# Tuning a nanobody against a putative pterin-4-alpha-carbinolamine dehydratase

A leucine flanked by glycines marks the loop-rich site where this nanobody meets its target, a putative pterin-4-alpha-carbinolamine dehydratase. Nothing here is measured: all structures and effects on binding are computed.

Target: MMSQTELLRKKSHPVDQALTPEEIQQYLTVLDGWSLQGLHIAKSFEFKNYYQTIAFVNAIAFIVHTEDHHPELEVGYNRCVVKFYTHSVNEGLGGISENDFICAAKIDALAGNQFAPMSH

Starting nanobody: QVQLQESGGGLVQAGGSLRLSCAASGFTSPAPYMGWYRQAPGKEREFVAAIYWDGSTYYADSVKGRFTISRDNAKNTVYLQMNSLKPEDTAVYYCAAEFSRGGRYYQYWGQGTQVTVSS

Computed backbone of the complex, before any changes:
């Protein structure tokens, strides 16, 4: 079974095949708070205020630029929903790949190490 | 260009069955995600069932064992077989498709079909 630590060590890479829904569920058990929503995996991150929210958005921009794999974001005053999918799988019709989970794991590590709990 | 058309809604007594259809047009290949959602008056739209590119299916807990989603890729049509219907299943049912085209994500909705379950 893939672990969070193993995902953190990986780099995004070319993929031909979408993960099967069974494989997706296995990856989801390794991460906390991510769920399958249509063709995306998604997680909502909450923050103390707008400054922290935008700082998070800027911080993840570095990760996703380095991985060359970009999410869609829904950004509010104190909340950011991060959504990943891979457009190139399923002959260009889209799906979920390991790259979505590699990026999700790196964003979780960023949030856990760099930002205070969102309860206040 | 892309259009989804639901059909098969109507009035049915509790314990009865209905089969909804969603015909998709404007696609060159079957969408990798097709889903059914519903919205009762005064409530938010909620997930009902989904079918993915590999034929895998998912259901909301409230409909598991009673509803079955299926797909005919040759006709580009998705179905929702609804058995053992309850009054709380009363809602407008919507079909949705999600896919990528030209590297961009798209989500399309049908117009909805009314299902009314009388007690």

That leucine is target L93. Numbering is sequential along each chain, and all mutations are in the nanobody.

## D54R/S56Y/E98S

Problem: In CDR2, D54 and S56 touch target P21. In CDR3, E98 contacts target G38 and hydrogen-bonds to the target's L39 backbone. Would ordering D54R/S56Y/E98S give me a better binder?

Solution: No, a far worse one is predicted, with no reliable placement. Serine may be too short for the hydrogen bond, but any of the three mutations could be responsible.

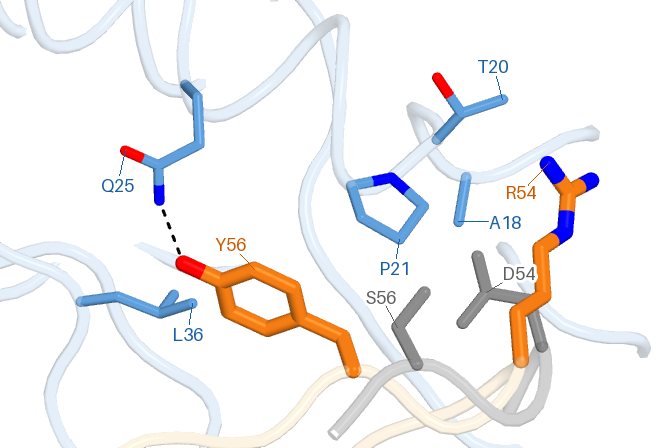
S56Y and D54R near target P21, with old side chains gray, new ones orange and target residues blue. The close-ups each come from a single predicted structure, whose polar contacts are dashed; the text goes by what most predictions agree on, which may be fewer bonds.

## P32T/Y52R/W53R

Problem: P32 in CDR1 touches target L39 and L93. In CDR2, Y52 meets target P21, L36 and G38, and W53 meets target A18, L39, N90 and G95. How does P32T/Y52R/W53R affect binding strength?

Solution: Predicted strength falls sharply, and no dependable complex emerges. Charged arginines probably replace aromatic rings poorly on this largely nonpolar surface.

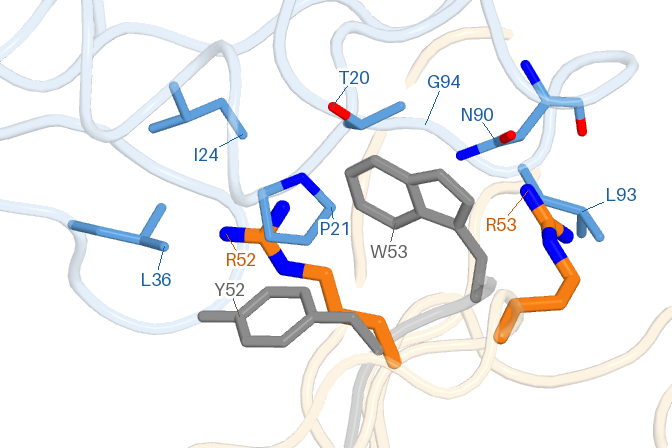
Y52R and W53R, overlaid on the earlier pose, near target P21, L36 and N90.

## Y52R/W53R/D54G

Problem: Y52 hydrogen-bonds to the target's G38 backbone, W53 touches target L39, and D54 touches target P21. Would Y52R/W53R/D54G make binding worse or better?

Solution: Far worse, the model predicts, without a clear pose. P32 is intact this time, which casts suspicion on the shared arginines.

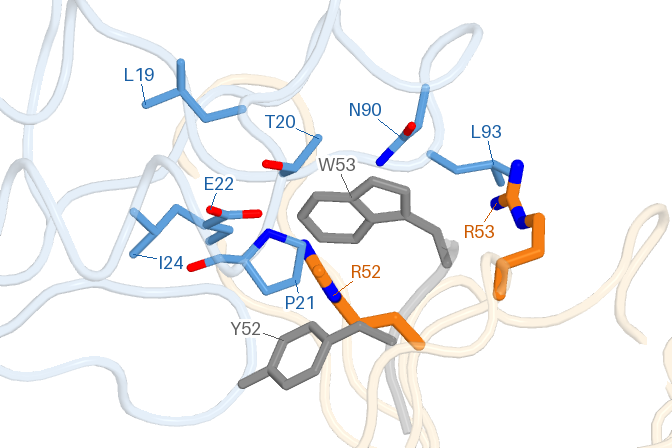
Y52R and W53R, overlaid on the earlier pose, near target P21, I24 and N90.

## P30A/D54Y

Problem: P30 in CDR1 grazes target L93, and D54 rests on target P21. Is the binder weaker or stronger with P30A/D54Y?

Solution: Stronger, by prediction, so this replaces the start as the best design so far. A30 still grazes target L93, while Y54 brushes target Q17, A18, L19 and N90. Nanobody Y58 trades target P21 for L36, and S100 gains target Y85, while Y52 loses target P21 and Y33 loses target L39. The interface may settle more favorably, though neither mutation is tested alone.

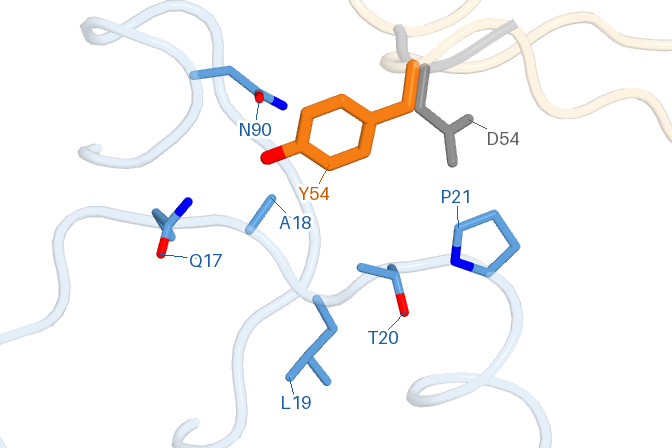
D54Y beside target Q17, A18, L19, P21 and N90.

## T28S/S29P/Y54W

Problem: In CDR1, T28 has no lasting contact and S29 grazes target L93. Y54 skims the target's A18 region. Is T28S/S29P/Y54W worth keeping?

Solution: Not especially; predicted binding barely changes, and the variant is dropped. W54 settles against target P21 and I24, but S28 and P29 make no stable contact. Nanobody S56 and E98 lose packing against target P21 and L39 respectively, perhaps cancelling the gain.

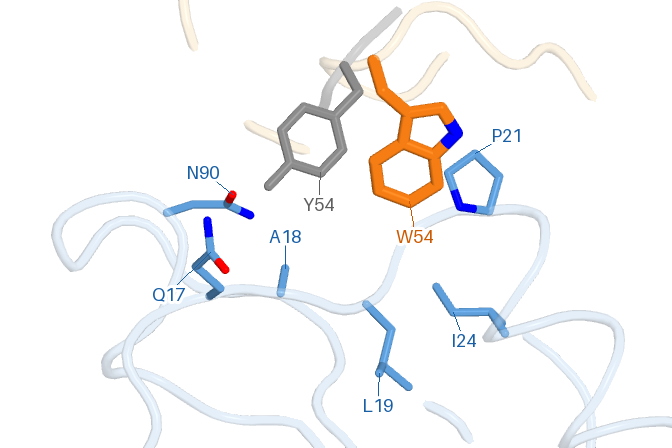
Y54W beside target P21 and I24.

## E98W/G103T

Problem: E98 hydrogen-bonds to the target's L39 backbone, and G103, also in CDR3, brushes target Y85 and H87. Is E98W/G103T likely to make the binder stickier?

Solution: No, it is predicted to be far less sticky, with an uncertain pose. Tryptophan adds bulk and cannot accept a hydrogen bond as glutamate does, which may contribute.

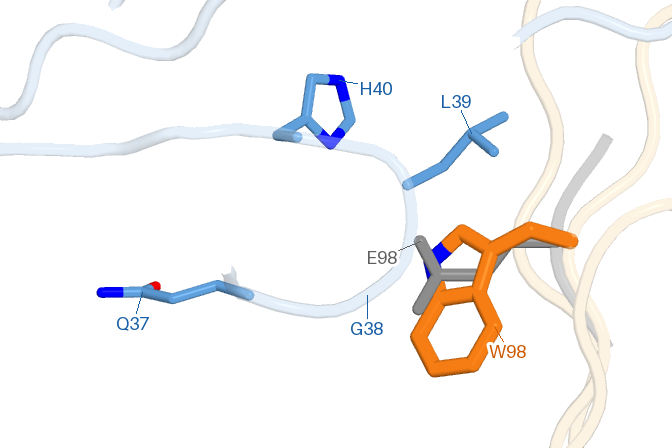
E98W, overlaid on the earlier pose, near target G38, L39 and H40.

## F99M/G103H/R104V

Problem: These CDR3 residues make only light contact: F99 with target L39 and L93, G103 with target Y85 and H87, and R104 with target Y85. Would ordering F99M/G103H/R104V give me a better binder?

Solution: No, a worse one is predicted. M99 and V104 keep the light contacts, H103 packs against and hydrogen-bonds to target H87, and Y33 regains target L39. However, S100 loses target Y85, so the new bond may come at the expense of the loop's fit.

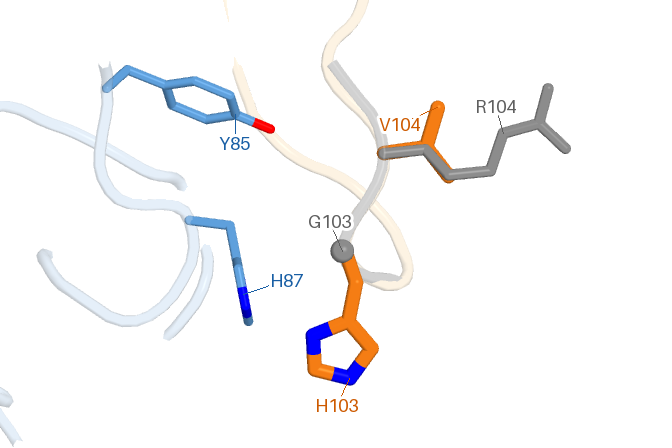
G103H and R104V beside target Y85 and H87.

## Y33L/R104V

Problem: Y33 in CDR1 lies against target G38, and R104 grazes target Y85. What does Y33L/R104V do to binding strength?

Solution: Computed strength drops steeply, leaving no trustworthy pose. A flat ring may cover glycine's exposed backbone better than branched leucine, although R104V could share the blame.

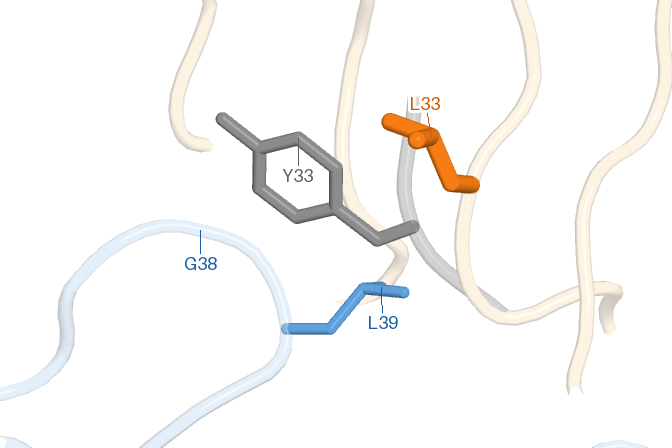
Y33L beside target G38 and L39.

## S29G/S100L/Y105F

Problem: S29 grazes target L93. In CDR3, S100 nestles among target Y85, H87 and L93, and Y105 touches target L39, H40 and Y85. Would binding be worse or better with S29G/S100L/Y105F?

Solution: Far worse in the prediction, which finds no convincing complex. Leucine may overfill the serine's space, but its effect is not isolated.

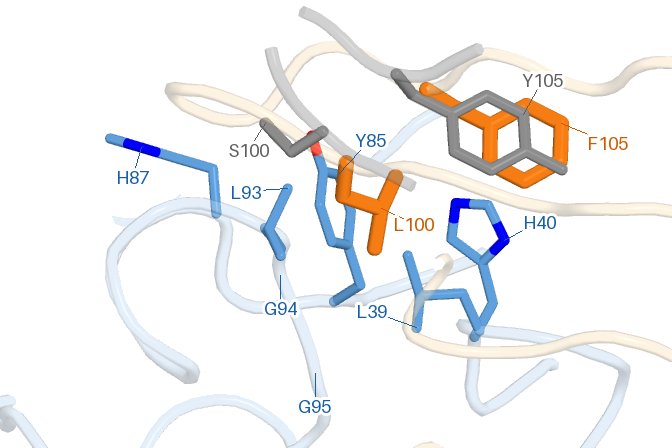
S100L and Y105F, overlaid on the earlier pose, near target H40, Y85, H87 and L93.

## S29P/S100G

Problem: S29 brushes target L93, and S100 supplements its packing with a backbone hydrogen bond to the same leucine. Weaker or stronger with S29P/S100G?

Solution: Much weaker, as modelled. G100 keeps the backbone bond but loses packing against target Y85, H87 and L93. That loss probably outweighs P29 settling on target L93 and Y33 regaining target L39.

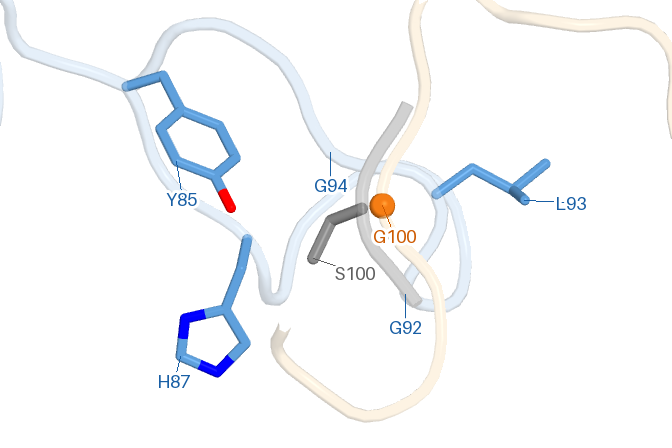
S100G beside target Y85, H87 and L93.

## Y52L/Y54S

Problem: Y52 touches target L36 and hydrogen-bonds to the target's G38 backbone, while Y54 skims target A18 and its neighbors. Would Y52L/Y54S be worth adopting?

Solution: No, predicted binding declines greatly, and the pose is unresolved. Two rings disappear, and leucine's side chain cannot hydrogen-bond, so greasiness alone may not suffice at position 52.

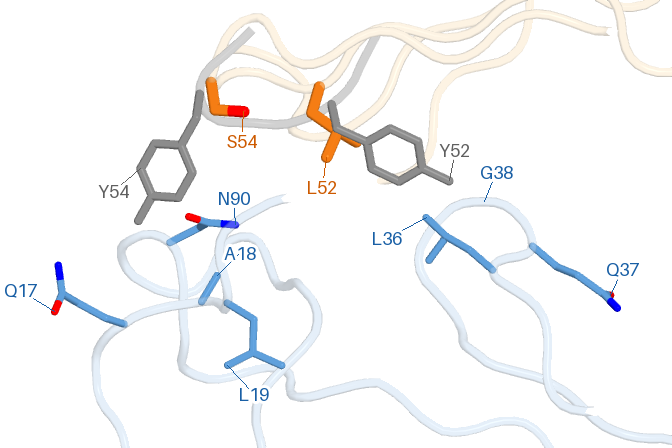
Y52L and Y54S, overlaid on the earlier pose, near target A18, L36 and G38.

## P32N/W53R/Y54S

Problem: P32 touches target L39, L93 and G94. W53 sits among target A18, I24, L39, N90, G95 and I96, hydrogen-bonding to the target's L19 backbone, which lies beside nanobody Y54. Is P32N/W53R/Y54S likely to be stickier?

Solution: No, it is expected to be much less sticky, with no credible pose. Polar replacements probably fill this nonpolar patch poorly.

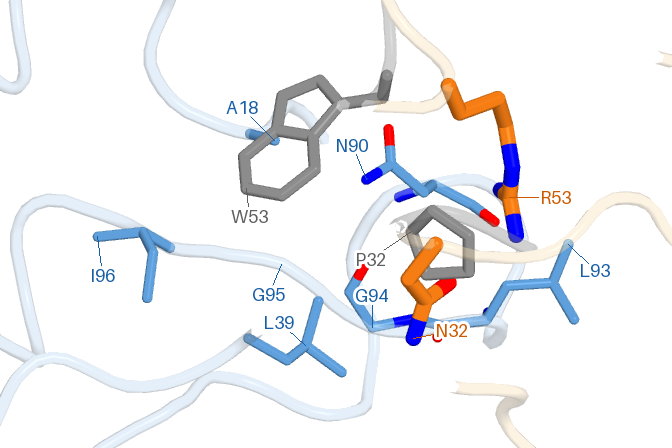
W53R and P32N, overlaid on the earlier pose, near target L39, L93 and I96.

## Y52I/W53R/S100R

Problem: Y52 lies on target L36 and G38, W53 reaches target I24 and I96, and S100 meets target Y85, H87 and L93. Would ordering Y52I/W53R/S100R improve on my current binder?

Solution: No, the model predicts a far worse binder and cannot place it reliably. Three well-connected residues change together, so the cause may be shared.

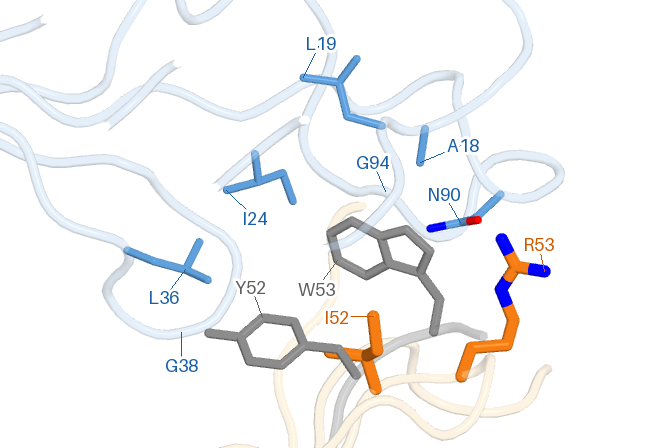
W53R and Y52I, overlaid on the earlier pose, near target I24, L36 and G38.

## Y58E/G103Q

Problem: Y58 in CDR2 leans on target L36, and G103 grazes target Y85 and H87. How does Y58E/G103Q change binding strength?

Solution: Predicted strength decreases greatly, with no settled pose. A charge beside the target's leucine may be costly, or glutamine may disturb CDR3.

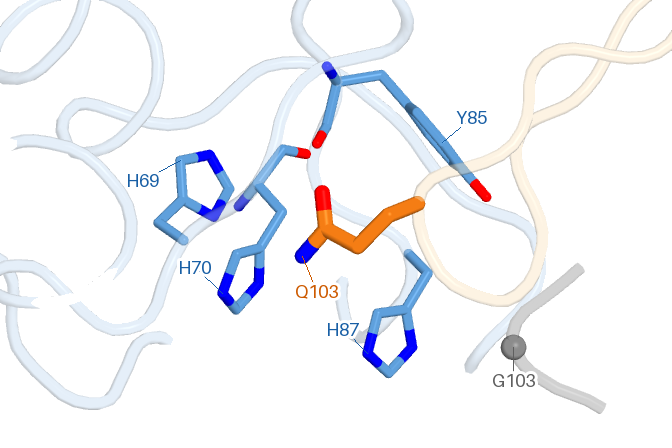
G103Q, overlaid on the earlier pose, near target Y85 and H87.

## P32W/E98V/S100I

Problem: P32 touches target L39 and L93, whose backbones hydrogen-bond to nanobody E98 and S100 respectively. Would P32W/E98V/S100I bind worse or better?

Solution: Far worse, by computation, and its placement is doubtful. Crowding around target L93 and losing glutamate's hydrogen bond are both plausible causes.

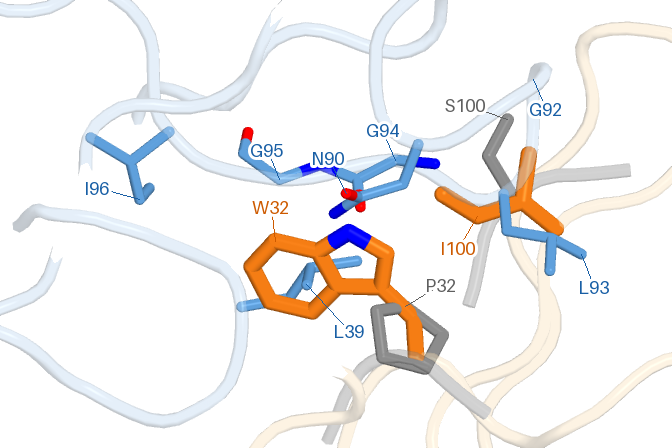
S100I and P32W, overlaid on the earlier pose, near target L39 and L93.

## S29P/Y54W/S56G

Problem: S29 grazes target L93, Y54 brushes target Q17, A18, L19 and N90, and S56 rests on target P21. Weaker or stronger with S29P/Y54W/S56G?

Solution: Much stronger in the prediction, and the variant is kept. W54 packs against target P21 and I24, while G56 makes no lasting contact. Nanobody P29 and F27 close onto target L93, and Y33 regains target L39. S29P/Y54W gave no gain alongside T28S, so the difference lies in adding S56G, retaining T28, or both. Glycine may give the tryptophan room to settle.

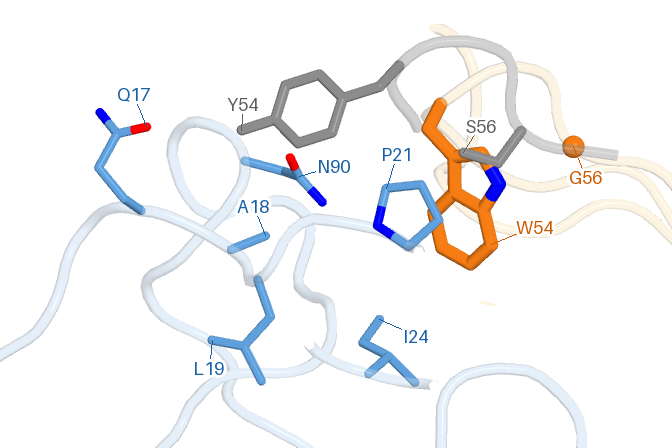
Y54W and S56G near target P21 and I24.

## What the target wants

The best design overall carries S29P/P30A/D54W/S56G and is predicted to bind far better than the start, with a confidently modelled interface.

Final nanobody: QVQLQESGGGLVQAGGSLRLSCAASGFTPAAPYMGWYRQAPGKEREFVAAIYWWGGTYYADSVKGRFTISRDNAKNTVYLQMNSLKPEDTAVYYCAAEFSRGGRYYQYWGQGTQVTVSS

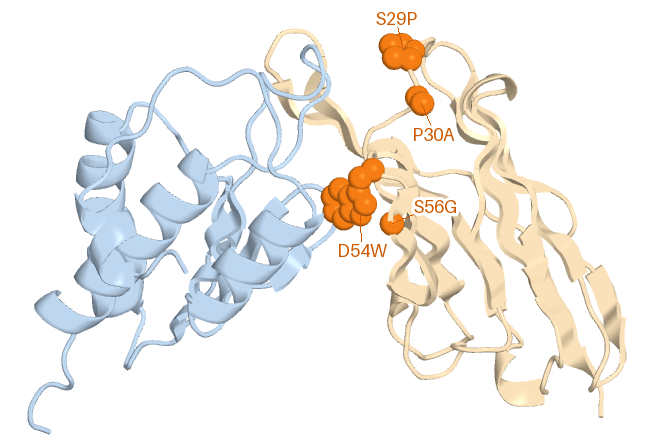
The final complex, with the target pale blue, the nanobody pale orange and mutated side chains as orange spheres.

The predictions favor aromatic residues in CDR2: Y52 hydrogen-bonding to the target's G38 backbone, W53 among target I24, L39 and I96, and W54 over target P21, with glycine nearby at nanobody position 56. In CDR1, they favor nonpolar F27, P29 and P32 around target L93, and Y33 over target G38 and L39. In CDR3, they favor hydrogen-bonding partners: E98 at the target's L39 backbone, a small S100 among target Y85, H87 and L93, and Y105 at target H40 and Y85.

They disfavor variants with arginine at nanobody positions 52 and 53, lost rings at 33, 52 or 58, a replaced E98, larger residues at 103, or either glycine or bulk at 100. Because every variant combines mutations, these preferences for single positions remain inferences.